# Substitutions in a minibinder against an Aromatoleum metallohydrolase

The starting design is a 63-residue, two-helix minibinder that lies across a D-Ala-D-Ala carboxypeptidase family metallohydrolase from Aromatoleum, or possibly one domain of it.

Target: MSRTKLTTHFSLEELLFSQEAARHCLDNIPGGSVQINLARLAETLERIRAAVGNRTVTVTSGYRSPALNQRIGGSRTSAHMDGRAADIVVRGMTALQVARAIQAAGIVLDQLIFEGSWVHVGIARVGERARGDVLTAKFGPAGVKYERGIVAA

Starting design: MSKKEKLRIFYSRLDRFLNYFNAMMRMMKRDPDMSEEEKEELMEQFMENFKRFMEYFKAFLKQ

The two are predicted to dock like this:
Amino acid sequence: MSRTKLTTHFSLEELLFSQEAARHCLDNIPGGSVQINLARLAETLERIRAAVGNRTVTVTSGYRSPALNQRIGGSRTSAHMDGRAADIVVRGMTALQVARAIQAAGIVLDQLIFEGSWVHVGIARVGERARGDVLTAKFGPAGVKYERGIVAA
Amino acid sequence: MSKKEKLRIFYSRLDRFLNYFNAMMRMMKRDPDMSEEEKEELMEQFMENFKRFMEYFKAFLKQ
């Protein structure tokens, strides 16, 4: 399948890839409104790439179909289902450094979540004001907890 | 929290760790200037993070 470039450095295929969907033969193909959001998300990812010194930004998880999201236990309101979120890693930077760099650059986001080993970034729905939430997700004995701010372990 | 719900949360987090591992592997394959030392550092970072995740999961199951 040929790559469909959304922006200079990000393709539709990269944002759609799911190892779990491939393993279970699940369809992970977005509808039209989701594809519009993925294009907007790719533009935001370009701004993030610039903020991290044009280092390679790799998307670990992007779009999740409703079926995939349910299988992996994701939130029913997940921005990943709308094509508005990506989990990312950056070559040569820790996830903590990445989260701090994004915040310092003032990039408009609905959510920025430091998740320990990767960073979750989410954009607002079309026509909605971005919340600007900055959170840290911690997995522990009581499950996943969210703390305000970027909190080092 | 039920055992079924705990396992669902675990699988969700495990899926994210597998995605992280695959992204790391793609980065190592696609960036031709990445040194063996940098590759070793990435693998060590992943292993440390995964070990911590598994420690939390064990504690999570015991509750």

Helix 1 runs past target I72, W118 and T60, the connecting loop meets target R91, and helix 2 rests against the target's F139–G143 segment. All structures and outcomes here are computed, not measured. Substitutions always refer to the binder.

## 1. R8A, F57M, F60L

R8 rests on target G73, F57 on target F139, and F60 on target F139 and P141–G143. This set is predicted to match the running best, the starting design, which stays.

A8 and M57 make no steady contact, and L60 only grazes the target. The lost contacts appear dispensable.

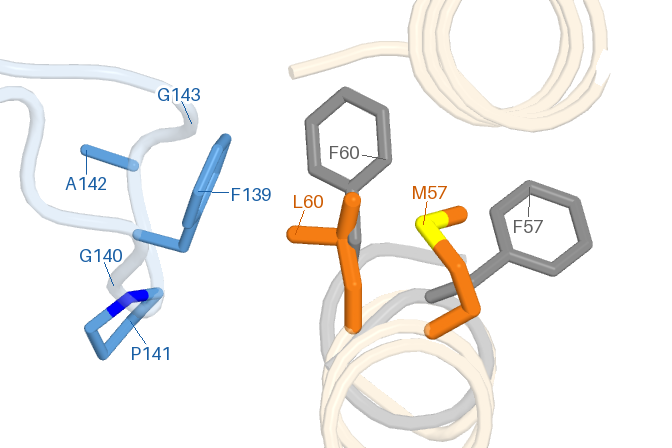
F60L and F57M beside target F139–G143, with old side chains gray, new ones orange and target residues blue. Each close-up shows one of several predicted models, with close polar atoms joined by dashes; a bond that most other predictions lack is treated as absent in the text.

## 2. R26E, R52S, F53Y

R26 hydrogen-bonds to the target V59 backbone, R52 has no steady partner, and F53 lies against target F139. Predicted binding gets worse.

None of the new residues holds a contact, and binder D33 and E38 lose their salt bridges to target R91. R26E may contribute, since glutamate cannot donate arginine's hydrogen bond.

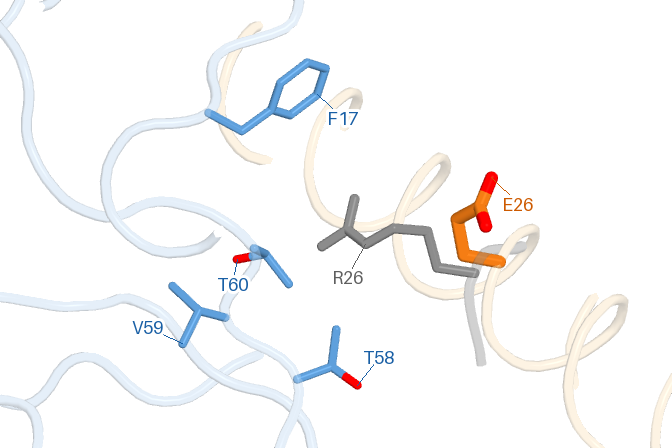
R26E near target F17, T58, V59 and T60.

## 3. F53Y, Y56F, F60A

All three original rings touch target F139, with Y56 also reaching G140 and F60 covering P141–G143. Modelled binding is preserved, and the running best is unchanged.

Y53 keeps its contact, F56 extends to target P141, and A60 touches only that proline. Binder F10 joins in on target F139 and P141, perhaps compensating for the missing ring.

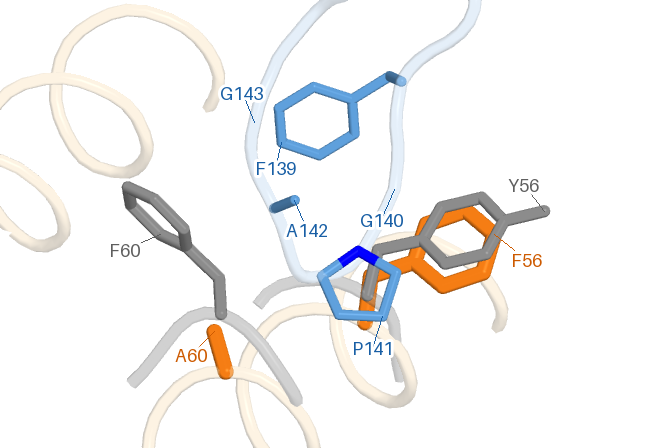
Y56F and F60A beside target F139–G143.

## 4. D15I, R16E, Y20F

D15 touches target I72 near the like-charged E20. R16 pairs with target E115, rests on W118 and sits near R64, while Y20 lies against target V89, S117 and W118. Versus the running best, this variant is predicted to be a far weaker binder.

I15 and F20 keep the packing. E16 gains a salt bridge to target R64 but faces the acidic D87 and E115, so repulsion is a plausible cause.

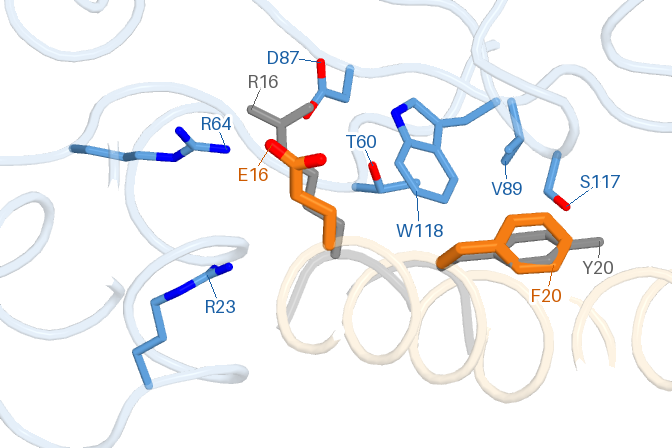
Y20F and R16E among target R64, D87, V89, S117 and W118.

## 5. D15V, Y20W, E38I

D15 touches target I72, Y20 sits on target V89, S117 and W118, and E38 pairs with target R91. The prediction places this set far below the running best.

No reliable placement emerges, so there are no new contacts to read. Tryptophan may be too bulky, and isoleucine cannot form the salt bridge, but neither explanation is isolated.

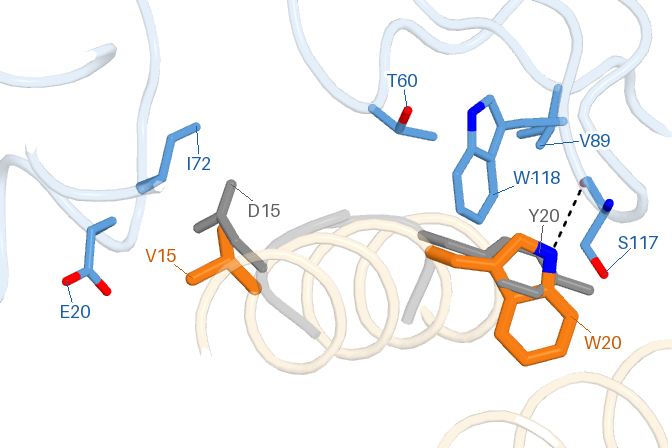
Y20W and D15V with target E20, I72, V89, S117 and W118.

## 6. F17E, Y20W, Y56F

Binder F17 and Y20 share target W118, and Y56 touches target F139 and G140. Here, computed binding gets worse.

E17 scarcely reaches W118. W20 hydrogen-bonds to the target S117 backbone but leaves V89, and F56 keeps only G140. Since Y56F is tolerated in variant 3, poorer hydrophobic packing around W118 is the likelier cause.

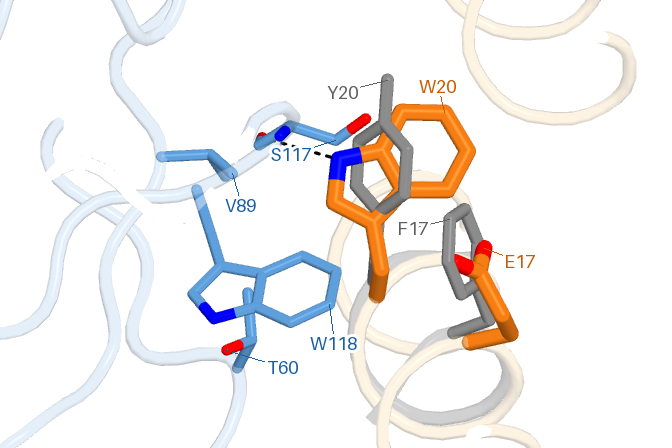
Y20W and F17E near target T60, V89, S117 and W118.

## 7. N19L, R30Q, M34G

N19 touches target T60, R30 sits near the like-charged target R3, and M34 lies against target R91. Predicted binding is severely impaired.

The binder has no dependable docked position, leaving the cause open. Glycine could loosen the loop, while leucine removes a polar group from a largely polar patch.

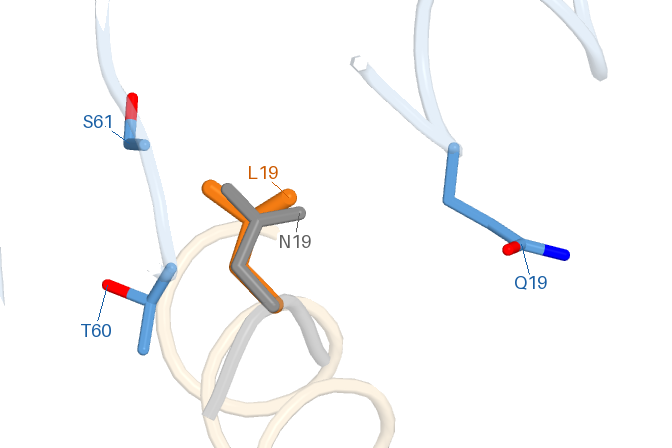
N19L near target Q19, T60 and S61.

## 8. D33E, F57I, F60M

D33 pairs with target R91, while F57 and F60 meet target F139, with F60 extending to G143. This variant is expected to bind about as well as the running best, which stays.

E33 and I57 have no steady partners, and M60 only brushes the target. As in variant 1, these two rings seem replaceable.

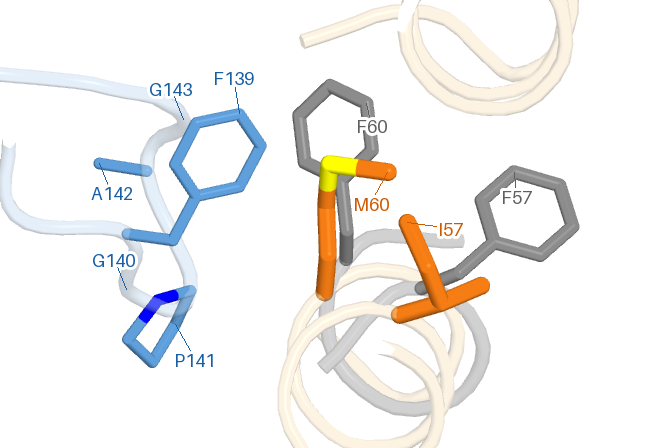
F60M and F57I beside target F139–G143.

## 9. I9F, Q45R, Y56N

I9 grazes target F139 and V144, Q45 has no steady contact, and Y56 rests on target F139 and G140. This set is predicted to outperform the running best, and all three substitutions carry forward.

F9 packs against F139 and V144, N56 hydrogen-bonds to the F139 backbone, and R45 lightly touches target M93 and T94. Fuller hydrophobic contact and the new hydrogen bond may both help.

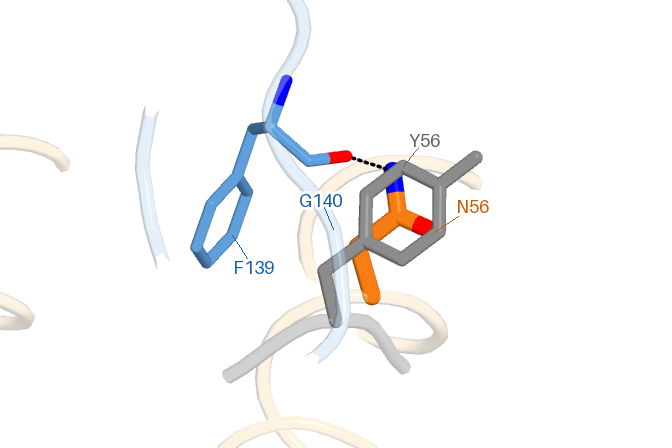
Y56N beside target F139 and G140.

## 10. F9Y, N22K, F60W

F9 sits on target F139 and V144, N22 on target F17, and F60 along target F139 and P141–G143. Modelled binding gets much worse.

Y9 keeps its partners, W60 adds hydrogen bonds to the target backbone, and K22 only skims target Q19. Binder D15, R26 and M27 lose contacts with target R23, V59 and V89, respectively. Helix 1 may shift, but the local contacts do not explain so large a drop.

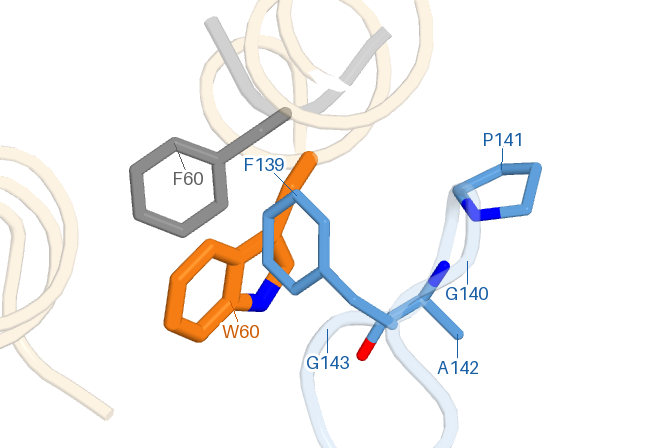
F60W against target F139–G143.

## 11. N19Q, R30F, R45T

N19 touches target T60, R30 now pairs with target E14, and R45 grazes target M93 and T94. Computed binding is heavily impaired.

Binder Q19 hydrogen-bonds to target S61, but F30 and T45 hold no contact, and binder F17 leaves target W118. Losing the positive charge opposite E14 probably contributes.

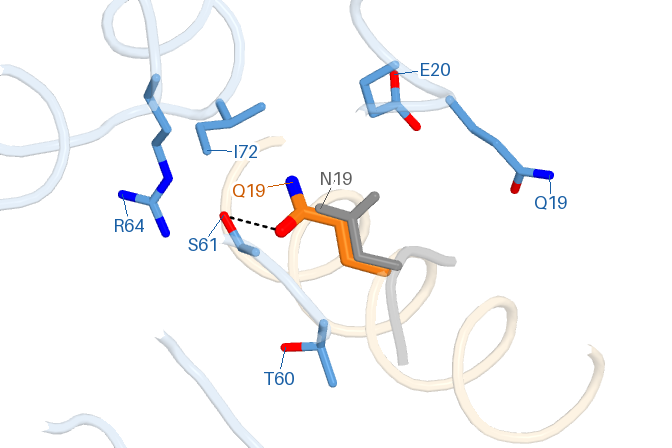
N19Q among target Q19, E20, T60 and S61.

## 12. F9G, R13E, F57Y

F9 covers target F139 and V144, R13 pairs with target E115, and F57 touches target F139. Versus the running best, this variant is predicted to bind far more weakly.

G9 scarcely meets F139, and Y57 loses it. E13 lies against target W118 and F139 without a salt bridge. Likely costs are the missing ring at 9, a helix-weakening glycine, and an acid placed against aromatic surface.

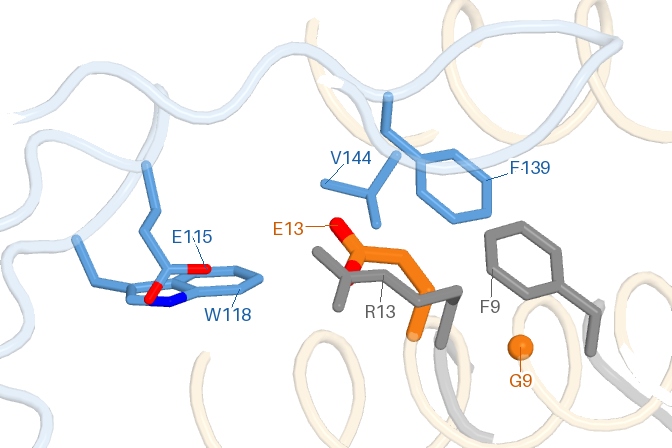
R13E and F9G near target E115, W118, F139 and V144.

## 13. R13M, D15S, R30K

R13 pairs with target E115, D15 pairs with target R23 but sits near the acidic E20, and R30 pairs with target E14. The prediction puts this set above the running best, and all three substitutions carry forward.

M13 packs against target W118, S15 hydrogen-bonds to E20, and K30 keeps the E14 salt bridge. Hydrophobic contact and relief of repulsion plausibly outweigh the two lost salt bridges.

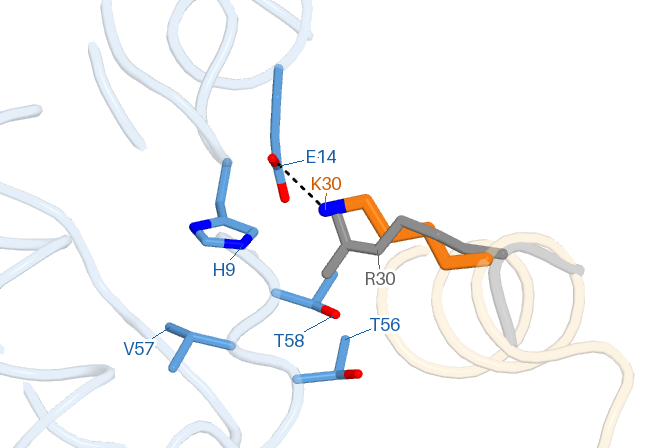
R30K near target H9, E14 and T56–T58.

## 14. D33E, M34L, Q63L

D33 and M34 both engage target R91, and Q63 touches target P141. Predicted binding gets far worse.

No trustworthy arrangement of the complex emerges. D33E is tolerated in variant 8, which points tentatively to the leucines. Position 34 may need methionine's flexibility.

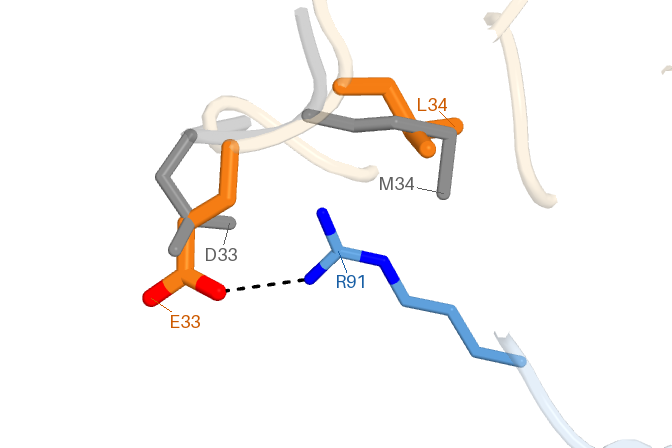
D33E and M34L beside target R91.

## 15. L14F, S15G, N49H

L14 has no steady target contact, S15 hydrogen-bonds to target E20, and N49 rests on target S117. Modelled binding is strongly impaired.

F14 finds no partner, and G15 loses the hydrogen bond. H49 hydrogen-bonds to S117 and reaches target W118, while binder F17 loses W118. Histidine may displace that ring, and glycine may destabilize helix 1.

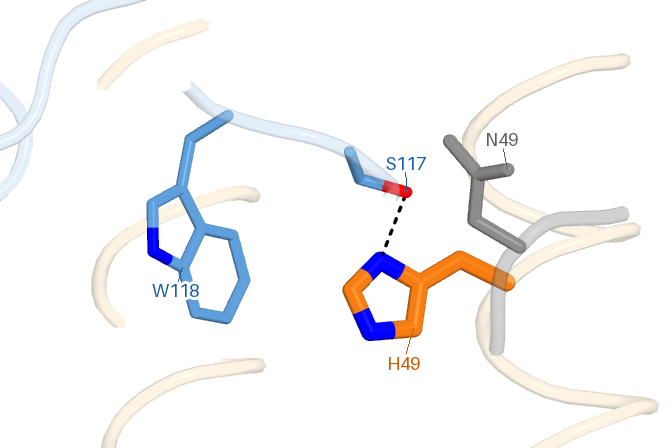
N49H beside target S117 and W118.

## 16. S15G, F17H, N49H

S15 bonds to target E20, binder F17 lies against target W118, and N49 touches target S117. This variant is expected to be a much weaker binder than the running best.

H49 again hydrogen-bonds to S117, but G15 and H17 make no steady contact. The shared S15G and N49H pair is suspect, though its effects cannot be separated.

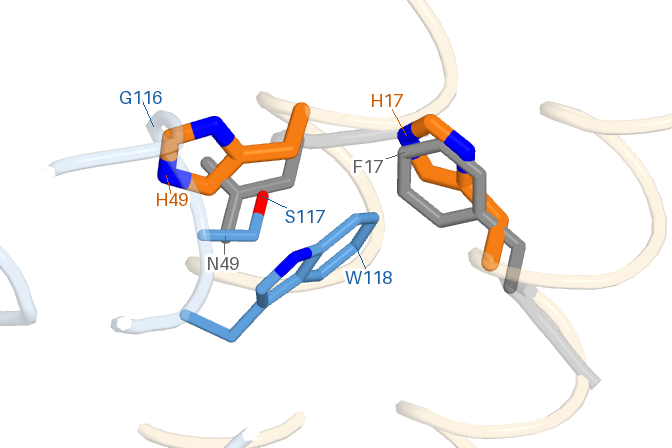
N49H and F17H near target G116, S117 and W118.

## The final design

Variant 13 is the overall best, carrying I9F, R13M, D15S, R30K, Q45R and Y56N. It is predicted to bind far better than the start, with a confidently modelled interface.

Final design: MSKKEKLRFFYSMLSRFLNYFNAMMRMMKKDPDMSEEEKEELMERFMENFKRFMENFKAFLKQ

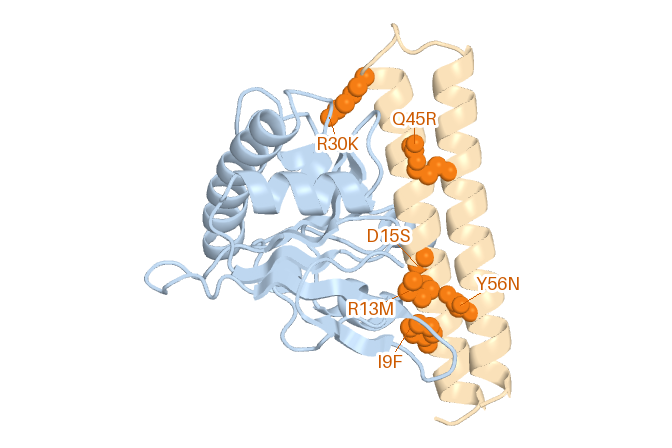
The final complex, with the target pale blue, the binder pale orange and side chains that differ from the start as orange spheres.

## What the predictions favor

Every variant combines substitutions, so these preferences are inferences. The predictions favor hydrophobic packing from helix 1: binder F9 on target F139 and V144, and binder M13, F17 and Y20 around target W118. On helix 2, N56 supplies a hydrogen bond to the target F139 backbone, while positions 57 and 60 tolerate nonaromatic side chains.

Around this core, they favor a small hydrogen-bond donor at 15 facing target E20, positive charges at 26 and 30 facing target E14, and binder M34 with nearby acids around target R91. Binder N19 and N49 are best retained.

Changes to avoid, having appeared only in variants predicted to bind worse, include glutamate at 13, 16, 17 or 26, glycine at 9, 15 or 34, branched hydrophobic residues at 15, tryptophan at 20 or 60, and uncharged residues at 30.